Binder design against a putative phosphotransferase enzyme IIA component

The target is the putative lactose-specific phosphotransferase enzyme IIA component from Olsenella, or possibly one domain of it.

Target sequence: MDEESVQTSFEIIAMSGEARSKAYEALGSAKEGDFEVASSLLGEAQSALDKAHNIQTSLITRAARGESMTLDILLVHSQDHLMTSILALELIQELMELYRLRAEDRKETA

Starting binder: GPEVDAVLDRIEARIDKNEAPYKLLAAMLRALADASADGGEISEEERAALLSYIDIQEASNQNTFAILKVVVEKLREEQ

A model of the two together, with the target as the first chain:
């Protein structure tokens, strides 16, 4: 009966995890000064996150319409994964800018 | 410098912007748990467990936001 809910929850967790993994790789590249690779990886991370966010939006819309759905710990846990991944990507984006500014300062003083 | 301050300003704004959605999500999940119990989709014991889990996660998120604000404050002092 709730195979769709379990599948939805795992899909959100998987896409959120992919987004976080790519974002951390992007930050790593930025630390090494490879900002073009960092930007590309962050773009991939954002694409994965957008997919998970679309699934969440669909769930919220169905709930607002009063559609019956099964709420369990797995579904709630998936929402935590999504929201923390959203914050992580936003913070990593700004951290990458800090590394970019640091790299520019080193070039100017060299 | 001014470029670093601008980045720190944006980080602060992102922290502040994200607090409201976290609160809204928690409120919506609580409402869904209540509706599911009222509709018989979950038991009262399951509802209580979900509400407890949501409370724990919200407290953890609030603590994370508080820590991030302290980190930003310290980074500004180093400017």
């Amino acid at each position: 009966m709730d195979e769709e809910s379990v599948q939805t929850s795992f899909e959100i967790i998987a896409m959120s995890g992919e987004a976080r993994s790519k974002a951390y790789e992007a930050l790593g590249s930025a630390k090494e000064g490879d900002f073009e690779v960092a930007s590309s990886l962050l773009g991939e991370a954002q694409s994965a996150l957008d997919k998970a966010h679309n699934i969440q939006t669909s769930l919220i819309t169905r709930a607002a319409r009063g559609e019956s759905m099964t709420l369990d710990i797995l579904l709630v846990h998936s929402q935590d994964h999504l929201m923390t991944s959203i914050l992580a990507l936003e913070l990593i984006q700004e951290l990458m800018e800090l590394y970019r500014l640091r790299a520019e300062d080193r070039k100017e003083t060299a | 410098g001014p470029e670093v301050d601008a980045v720190l300003d944006r980080i602060e704004a992102r922290i502040d912007k994200n607090e409201a959605p976290y609160k809204l999500l928690a409120a919506m999940l609580r409402a869904l748990a209540d509706a599911s119990a009222d509709g018989g989709e979950i038991s009262e014991e399951e509802r209580a467990a979900l509400l407890s889990y949501i409370d724990i996660q919200e407290a953890s998120n609030q603590n994370t936001f508080a820590i991030l604000k302290v980190v930003v404050e310290k980074l500004r002092e180093e400017q």

Every structure and outcome here is a computer prediction, with nothing measured in the lab.

Round 1. Binder Val7 and Arg10, in the first helix, both change to His. Val7 packs against target Glu94, Glu97 and Leu98, and Arg10 forms a salt bridge with Glu94. With these changes, predicted binding goes down sharply, and the starting design stays. The variant cannot be placed reliably on the target. Histidine, mostly uncharged, may be a poor substitute for either valine's compact packing or arginine's charge.

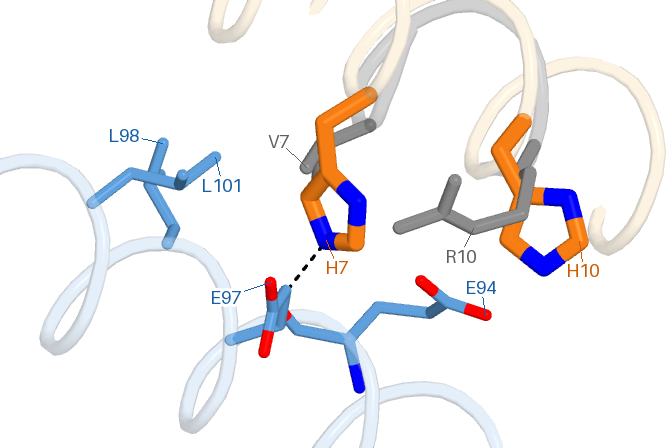
Val7 to His and Arg10 to His near target Glu94, Glu97, Leu98 and Leu101, with old side chains gray, new ones orange and target residues blue. These views use one predicted model apiece and draw its polar contacts as dashes; the text follows the consensus of the predictions, so the two can differ.

Round 2. Here Ile11 to Met and Glu41 to Leu are examined. Ile11, in the first helix, touches target Glu94, while Glu41, in the loop, hydrogen-bonds to target Ser68. Predicted binding is enhanced, and both changes carry forward. Met11 adds target Leu91 and Leu95, and Leu41 finds no lasting partner. Target Asp80 trades a hydrogen bond from binder Tyr53 for one from Asn61. Methionine's longer nonpolar reach may help, though its effect is not isolated.

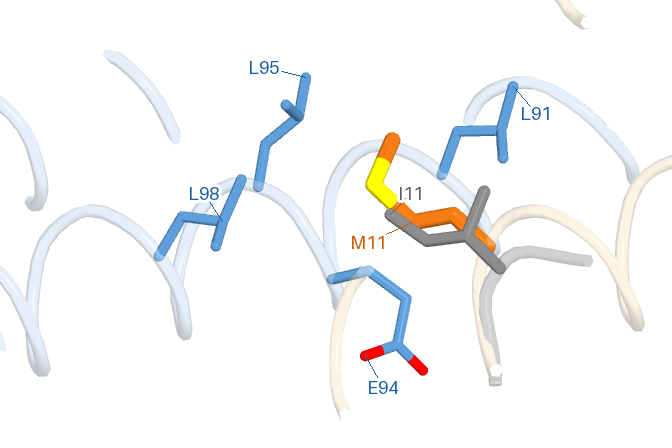
Ile11 to Met, with target Leu91, Glu94, Leu95 and Leu98.

Round 3. The changes are Arg14 to Glu and Tyr53 to Met. Arg14, in the first helix, forms salt bridges with target Glu90 and Glu94. Tyr53, in the second, rests on target Ile73 and Val76 and hydrogen-bonds to His77. The variant's predicted affinity is lower than that of the best design so far, so it is dropped. Glu14 sits near target Glu90, probably repelling it, and Met53 only grazes Ile73 and Val76.

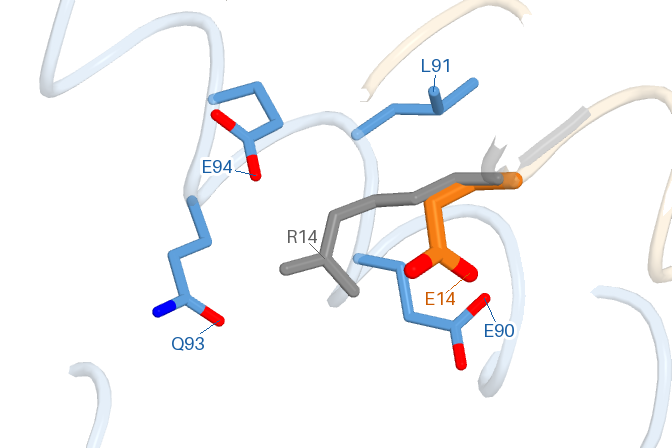
Arg14 to Glu, with target Glu90, Leu91, Gln93 and Glu94.

Round 4. Met11 to Gln alters the residue lying on target Leu91, Glu94 and Leu95, and Ile54 to Met alters a second-helix residue that brushes target Val76. Binding drops steeply, per the model, and neither change is kept. No dependable binding arrangement emerges. A polar amide may suit the leucine patch poorly, but Met54 could also contribute.

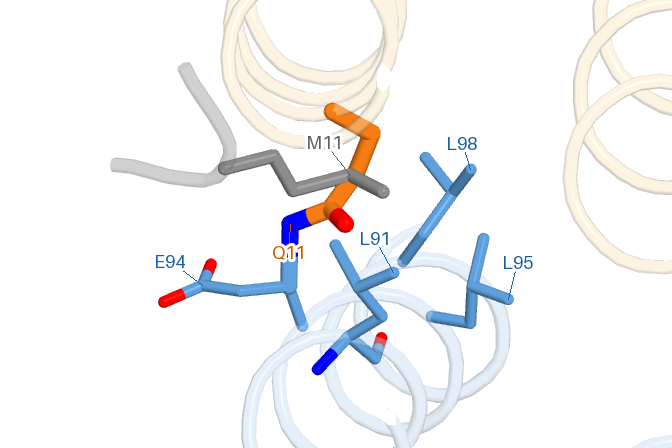
Met11 to Gln, with target Leu91, Glu94, Leu95 and Leu98.

Round 5. Arg14 to Lys comes with Asn18 to Ser, a helical turn away. Arg14 bridges target Glu90 and Glu94, and Asn18 touches target Leu87 and hydrogen-bonds to Glu90. The pair is expected to leave binding about as is, and is not adopted. Lys14 keeps the Glu94 salt bridge, and Ser18 still touches Leu87. Both polar links to Glu90 disappear, suggesting they are dispensable here.

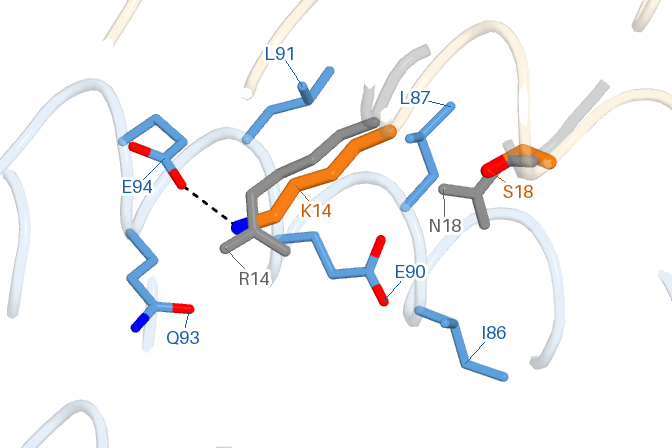
Arg14 to Lys and Asn18 to Ser, with target Ile86, Leu87, Glu90 and Glu94.

Round 6. Arg10 to Ala and Arg14 to Met replace the two arginines paired with target Glu94. In comparison to the best design so far, this binder shows a large loss of predicted affinity and is discarded. Its position on the target becomes uncertain, plausibly because neither replacement can balance the glutamates' negative charge.

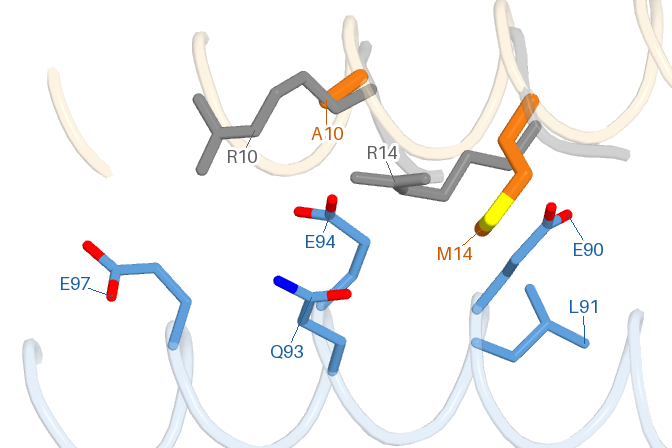
Arg10 to Ala and Arg14 to Met, with target Glu90, Gln93, Glu94 and Glu97.

Round 7. Arg14 to Lys returns, with Ala35 to Arg. Arg14 pairs with target Glu90 and Glu94, while Ala35, late in the first helix, has no consistent contact. If both changes are made, predicted binding goes up, and both are kept. Lys14 retains the Glu94 salt bridge and hydrogen-bonds to target Gln93 and the Glu90 backbone. Arg35 reaches the backbone of target Ala63, and binder Ser36 that of Met69. Binder Leu29 gains target Gln79, while Met11 loses Leu95. The added hydrogen bonds may explain the gain, though neither change is tested alone.

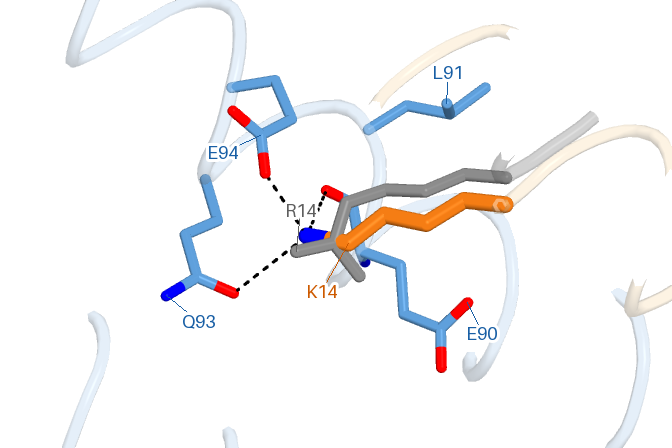
Arg14 to Lys, with target Glu90, Leu91, Gln93 and Glu94.

Round 8. Here Leu41 to Ser and Leu50 to Asp are examined. Loop residue Leu41 now rests on target Met69, and Leu50, in the second helix, on the target's Leu71, Asp72 and Ile73. Predicted binding is greatly diminished, so both leucines stay. Ser41 only skims target Ser68, and Asp50 touches just Asp72. Lost nonpolar packing and an acid placed beside another acid are likely costs.

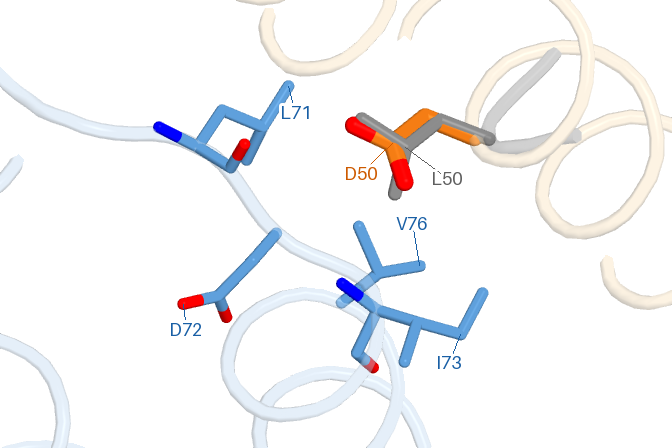
Leu50 to Asp, with target Leu71, Asp72, Ile73 and Val76.

Round 9. The changes are Lys14 to Leu and Leu68 to His. Lys14 bonds with target Glu90, Gln93 and Glu94, and Leu68, in the second helix, lies against target Leu87 and Leu91. The variant's predicted affinity is far lower, and it is set aside. Leu14 merely touches Glu90, and His68 keeps only Leu91. Binder Ile15 also loses Leu91, and Arg35 its backbone bond. Each change seems mismatched, one removing charge beside glutamates and the other adding polarity beside leucines.

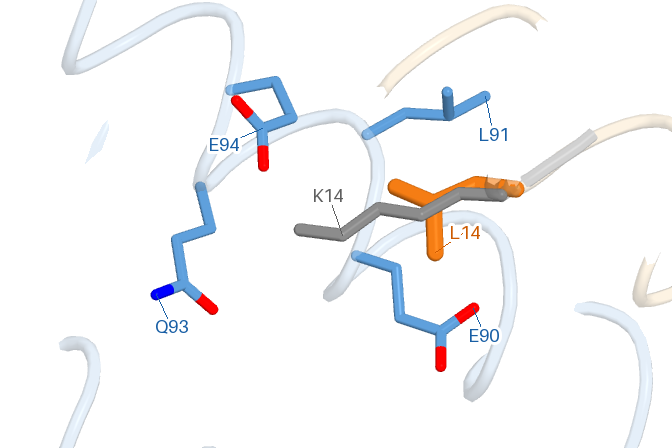
Lys14 to Leu, with target Glu90, Leu91, Gln93 and Glu94.

Round 10. Glu3 to Phe and Ala33 to Val lie toward opposite ends of the first helix. Glu3 touches target Leu101 and sits near the like-charged Glu104, while Ala33 grazes target Leu71. Modelled binding drops, and neither change is retained. Phe3 still touches Leu101. Val33 now packs against Leu71, but binder Leu50 loses that contact and Ser36 loses its bond to target Met69. The bulkier valine may crowd this target loop.

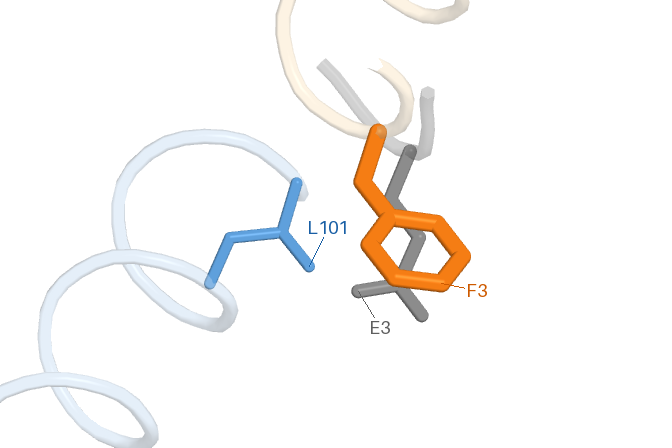
Glu3 to Phe, with target Leu101.

Round 11. Leu68 to Arg, made alone, replaces a residue lying on target Leu87 and Leu91. It is expected to weaken binding greatly, so Leu68 stays. Arg68 still touches both leucines, but binder Lys14 loses its hydrogen bonds to target Glu90 and Gln93. A charged group probably fits this nonpolar patch poorly, consistent with the His68 variant.

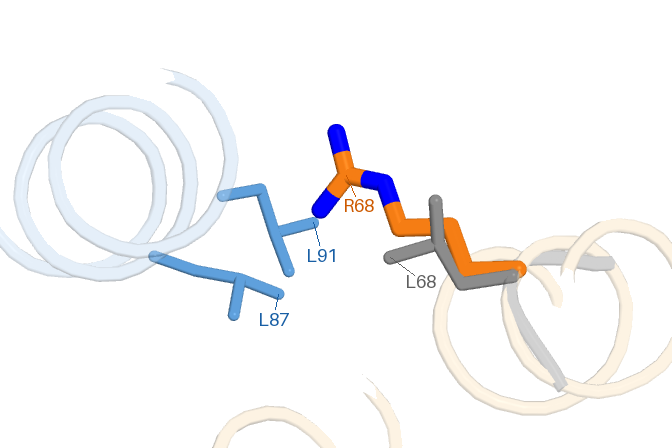
Leu68 to Arg, with target Leu87 and Leu91.

Round 12. Tyr53 to Leu and Ser60 to Arg both fall in the second helix. Tyr53 contacts target Ile73, Val76 and His77, while Ser60 has no regular partner. Compared with the best design so far, this binder shows a gain in predicted affinity and takes its place. Leu53 gives up His77 but packs against Ile73 and Val76, which Met53 only grazed. Arg60 forms a salt bridge with target Asp80. Retained packing plus a new charge pair could account for the gain.

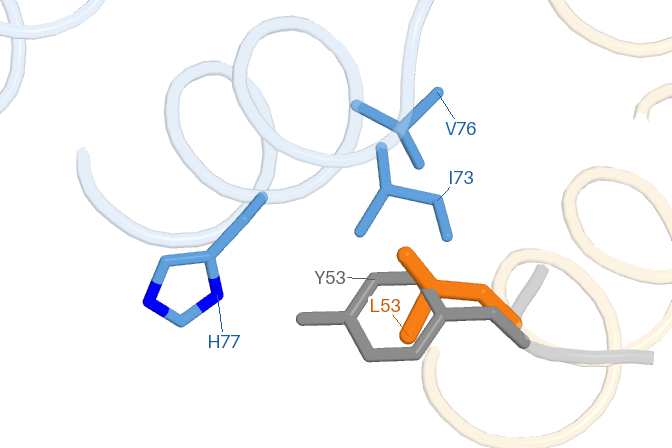
Tyr53 to Leu, with target Ile73, Val76 and His77.

Round 13. Arg10 to Gln and Lys14 to Tyr replace both salt-bridge partners of target Glu94. With these changes, predicted binding goes down a long way, and the variant is dropped. Gln10 still touches Glu94, and Tyr14 touches Glu90 and Glu94, but the salt bridges are gone. As round 6 also suggests, this acidic patch appears to need positive charge.

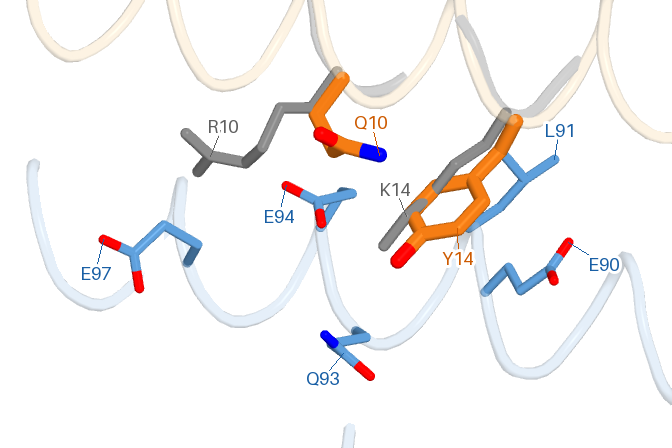
Arg10 to Gln and Lys14 to Tyr, with target Glu90, Gln93, Glu94 and Glu97.

Round 14. Here Val7 to Ile and Arg35 to Glu are examined. Val7 sits against target Glu94, Glu97 and Leu98, and Arg35 hydrogen-bonds to the backbone of target Ala63. Predicted binding is diminished, and neither change carries forward. Ile7 adds target Leu101, while Glu35 holds no stable contact. Glutamate cannot donate a hydrogen bond to a backbone carbonyl, which may outweigh the extra packing.

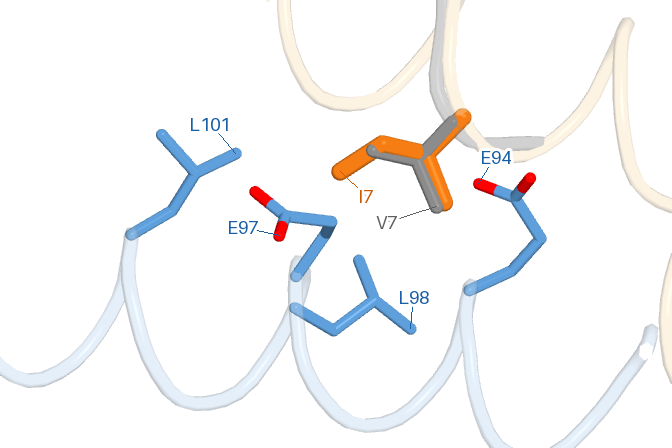
Val7 to Ile, with target Glu94, Glu97, Leu98 and Leu101.

Round 15. The changes are Lys17 to Arg and Ala33 to Arg, both in the first helix. Lys17 forms a salt bridge with target Glu90, and Ala33 lightly touches target Leu71. The variant's predicted affinity is much lower, so it is discarded. There is no trustworthy complex from which to read contacts. Since Arg17 preserves the charge, crowding at position 33 is the likelier cause, as suspected with valine.

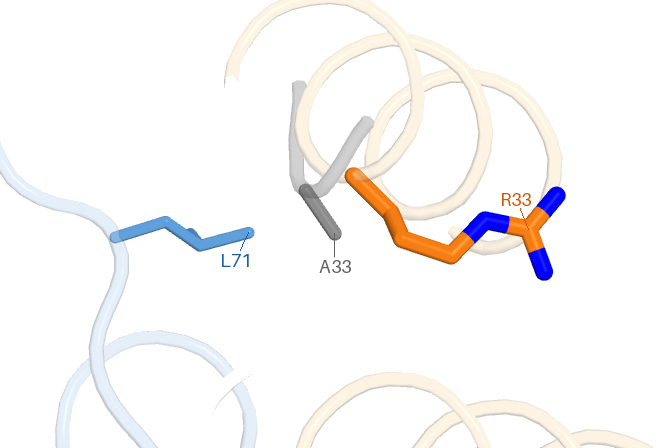
Ala33 to Arg beside target Leu71, with the variant laid onto the earlier design's pose.

Round 16. Pro21 to Tyr replaces a residue midway along the first helix that only brushes target Met83. Binding rises, per the model, and the change is kept. Tyr21 packs against Met83 and hydrogen-bonds to target Gln56. Binder Leu32 gains target Met69, while Tyr22 loses its contact with Thr84 and its bonds to the target backbone. The ring and hydroxyl probably use space that proline left empty, and removing proline may also steady the helix.

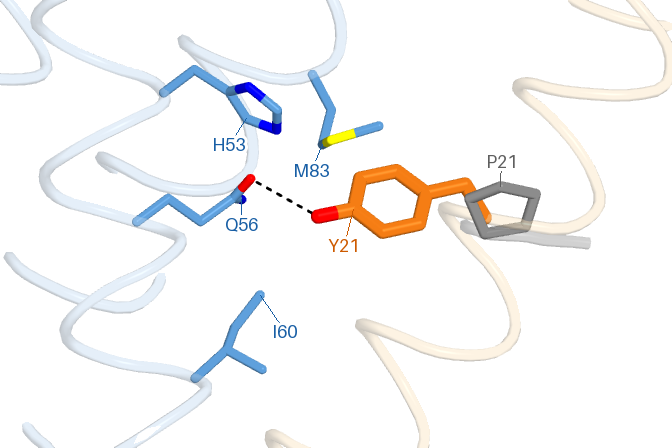
Pro21 to Tyr, with target His53, Gln56, Ile60 and Met83.

The round 16 design is the best overall, with a confidently modelled interface and far better predicted binding than the start. It carries Ile11 to Met, Arg14 to Lys, Pro21 to Tyr, Ala35 to Arg, Glu41 to Leu, Tyr53 to Leu and Ser60 to Arg.

Final binder: GPEVDAVLDRMEAKIDKNEAYYKLLAAMLRALADRSADGGLISEEERAALLSLIDIQEARNQNTFAILKVVVEKLREEQ

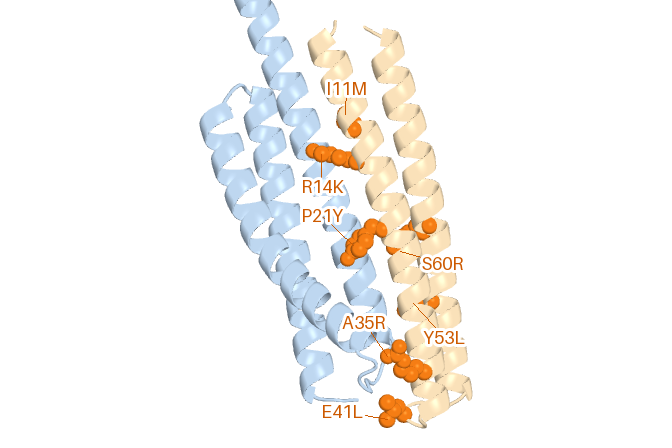
The whole final complex, with the target pale blue, the binder pale orange and side chains that differ from the start as orange spheres.

For this target, the predictions favor positive charge at binder positions 10, 14 and 17, facing target Glu90 and Glu94, and at 60, facing Asp80. They favor nonpolar side chains at binder 7, 11, 15, 65 and 68, along target Leu87, Leu91 and Leu98, and leucines at 50 and 53, against target Leu71, Ile73 and Val76. Binder Tyr21 suits target Met83 and Gln56, while Arg35 and Ser36 bond to the backbone of target Ala63 and Met69.

The predictions disfavor removing the positive charges near target Glu94, acids at binder 14, 35 or 50, polar or charged residues at 11 or 68, and anything larger than alanine at 33. Only the preferences at binder 21 and 68 rest on single changes, so the others are more tentative.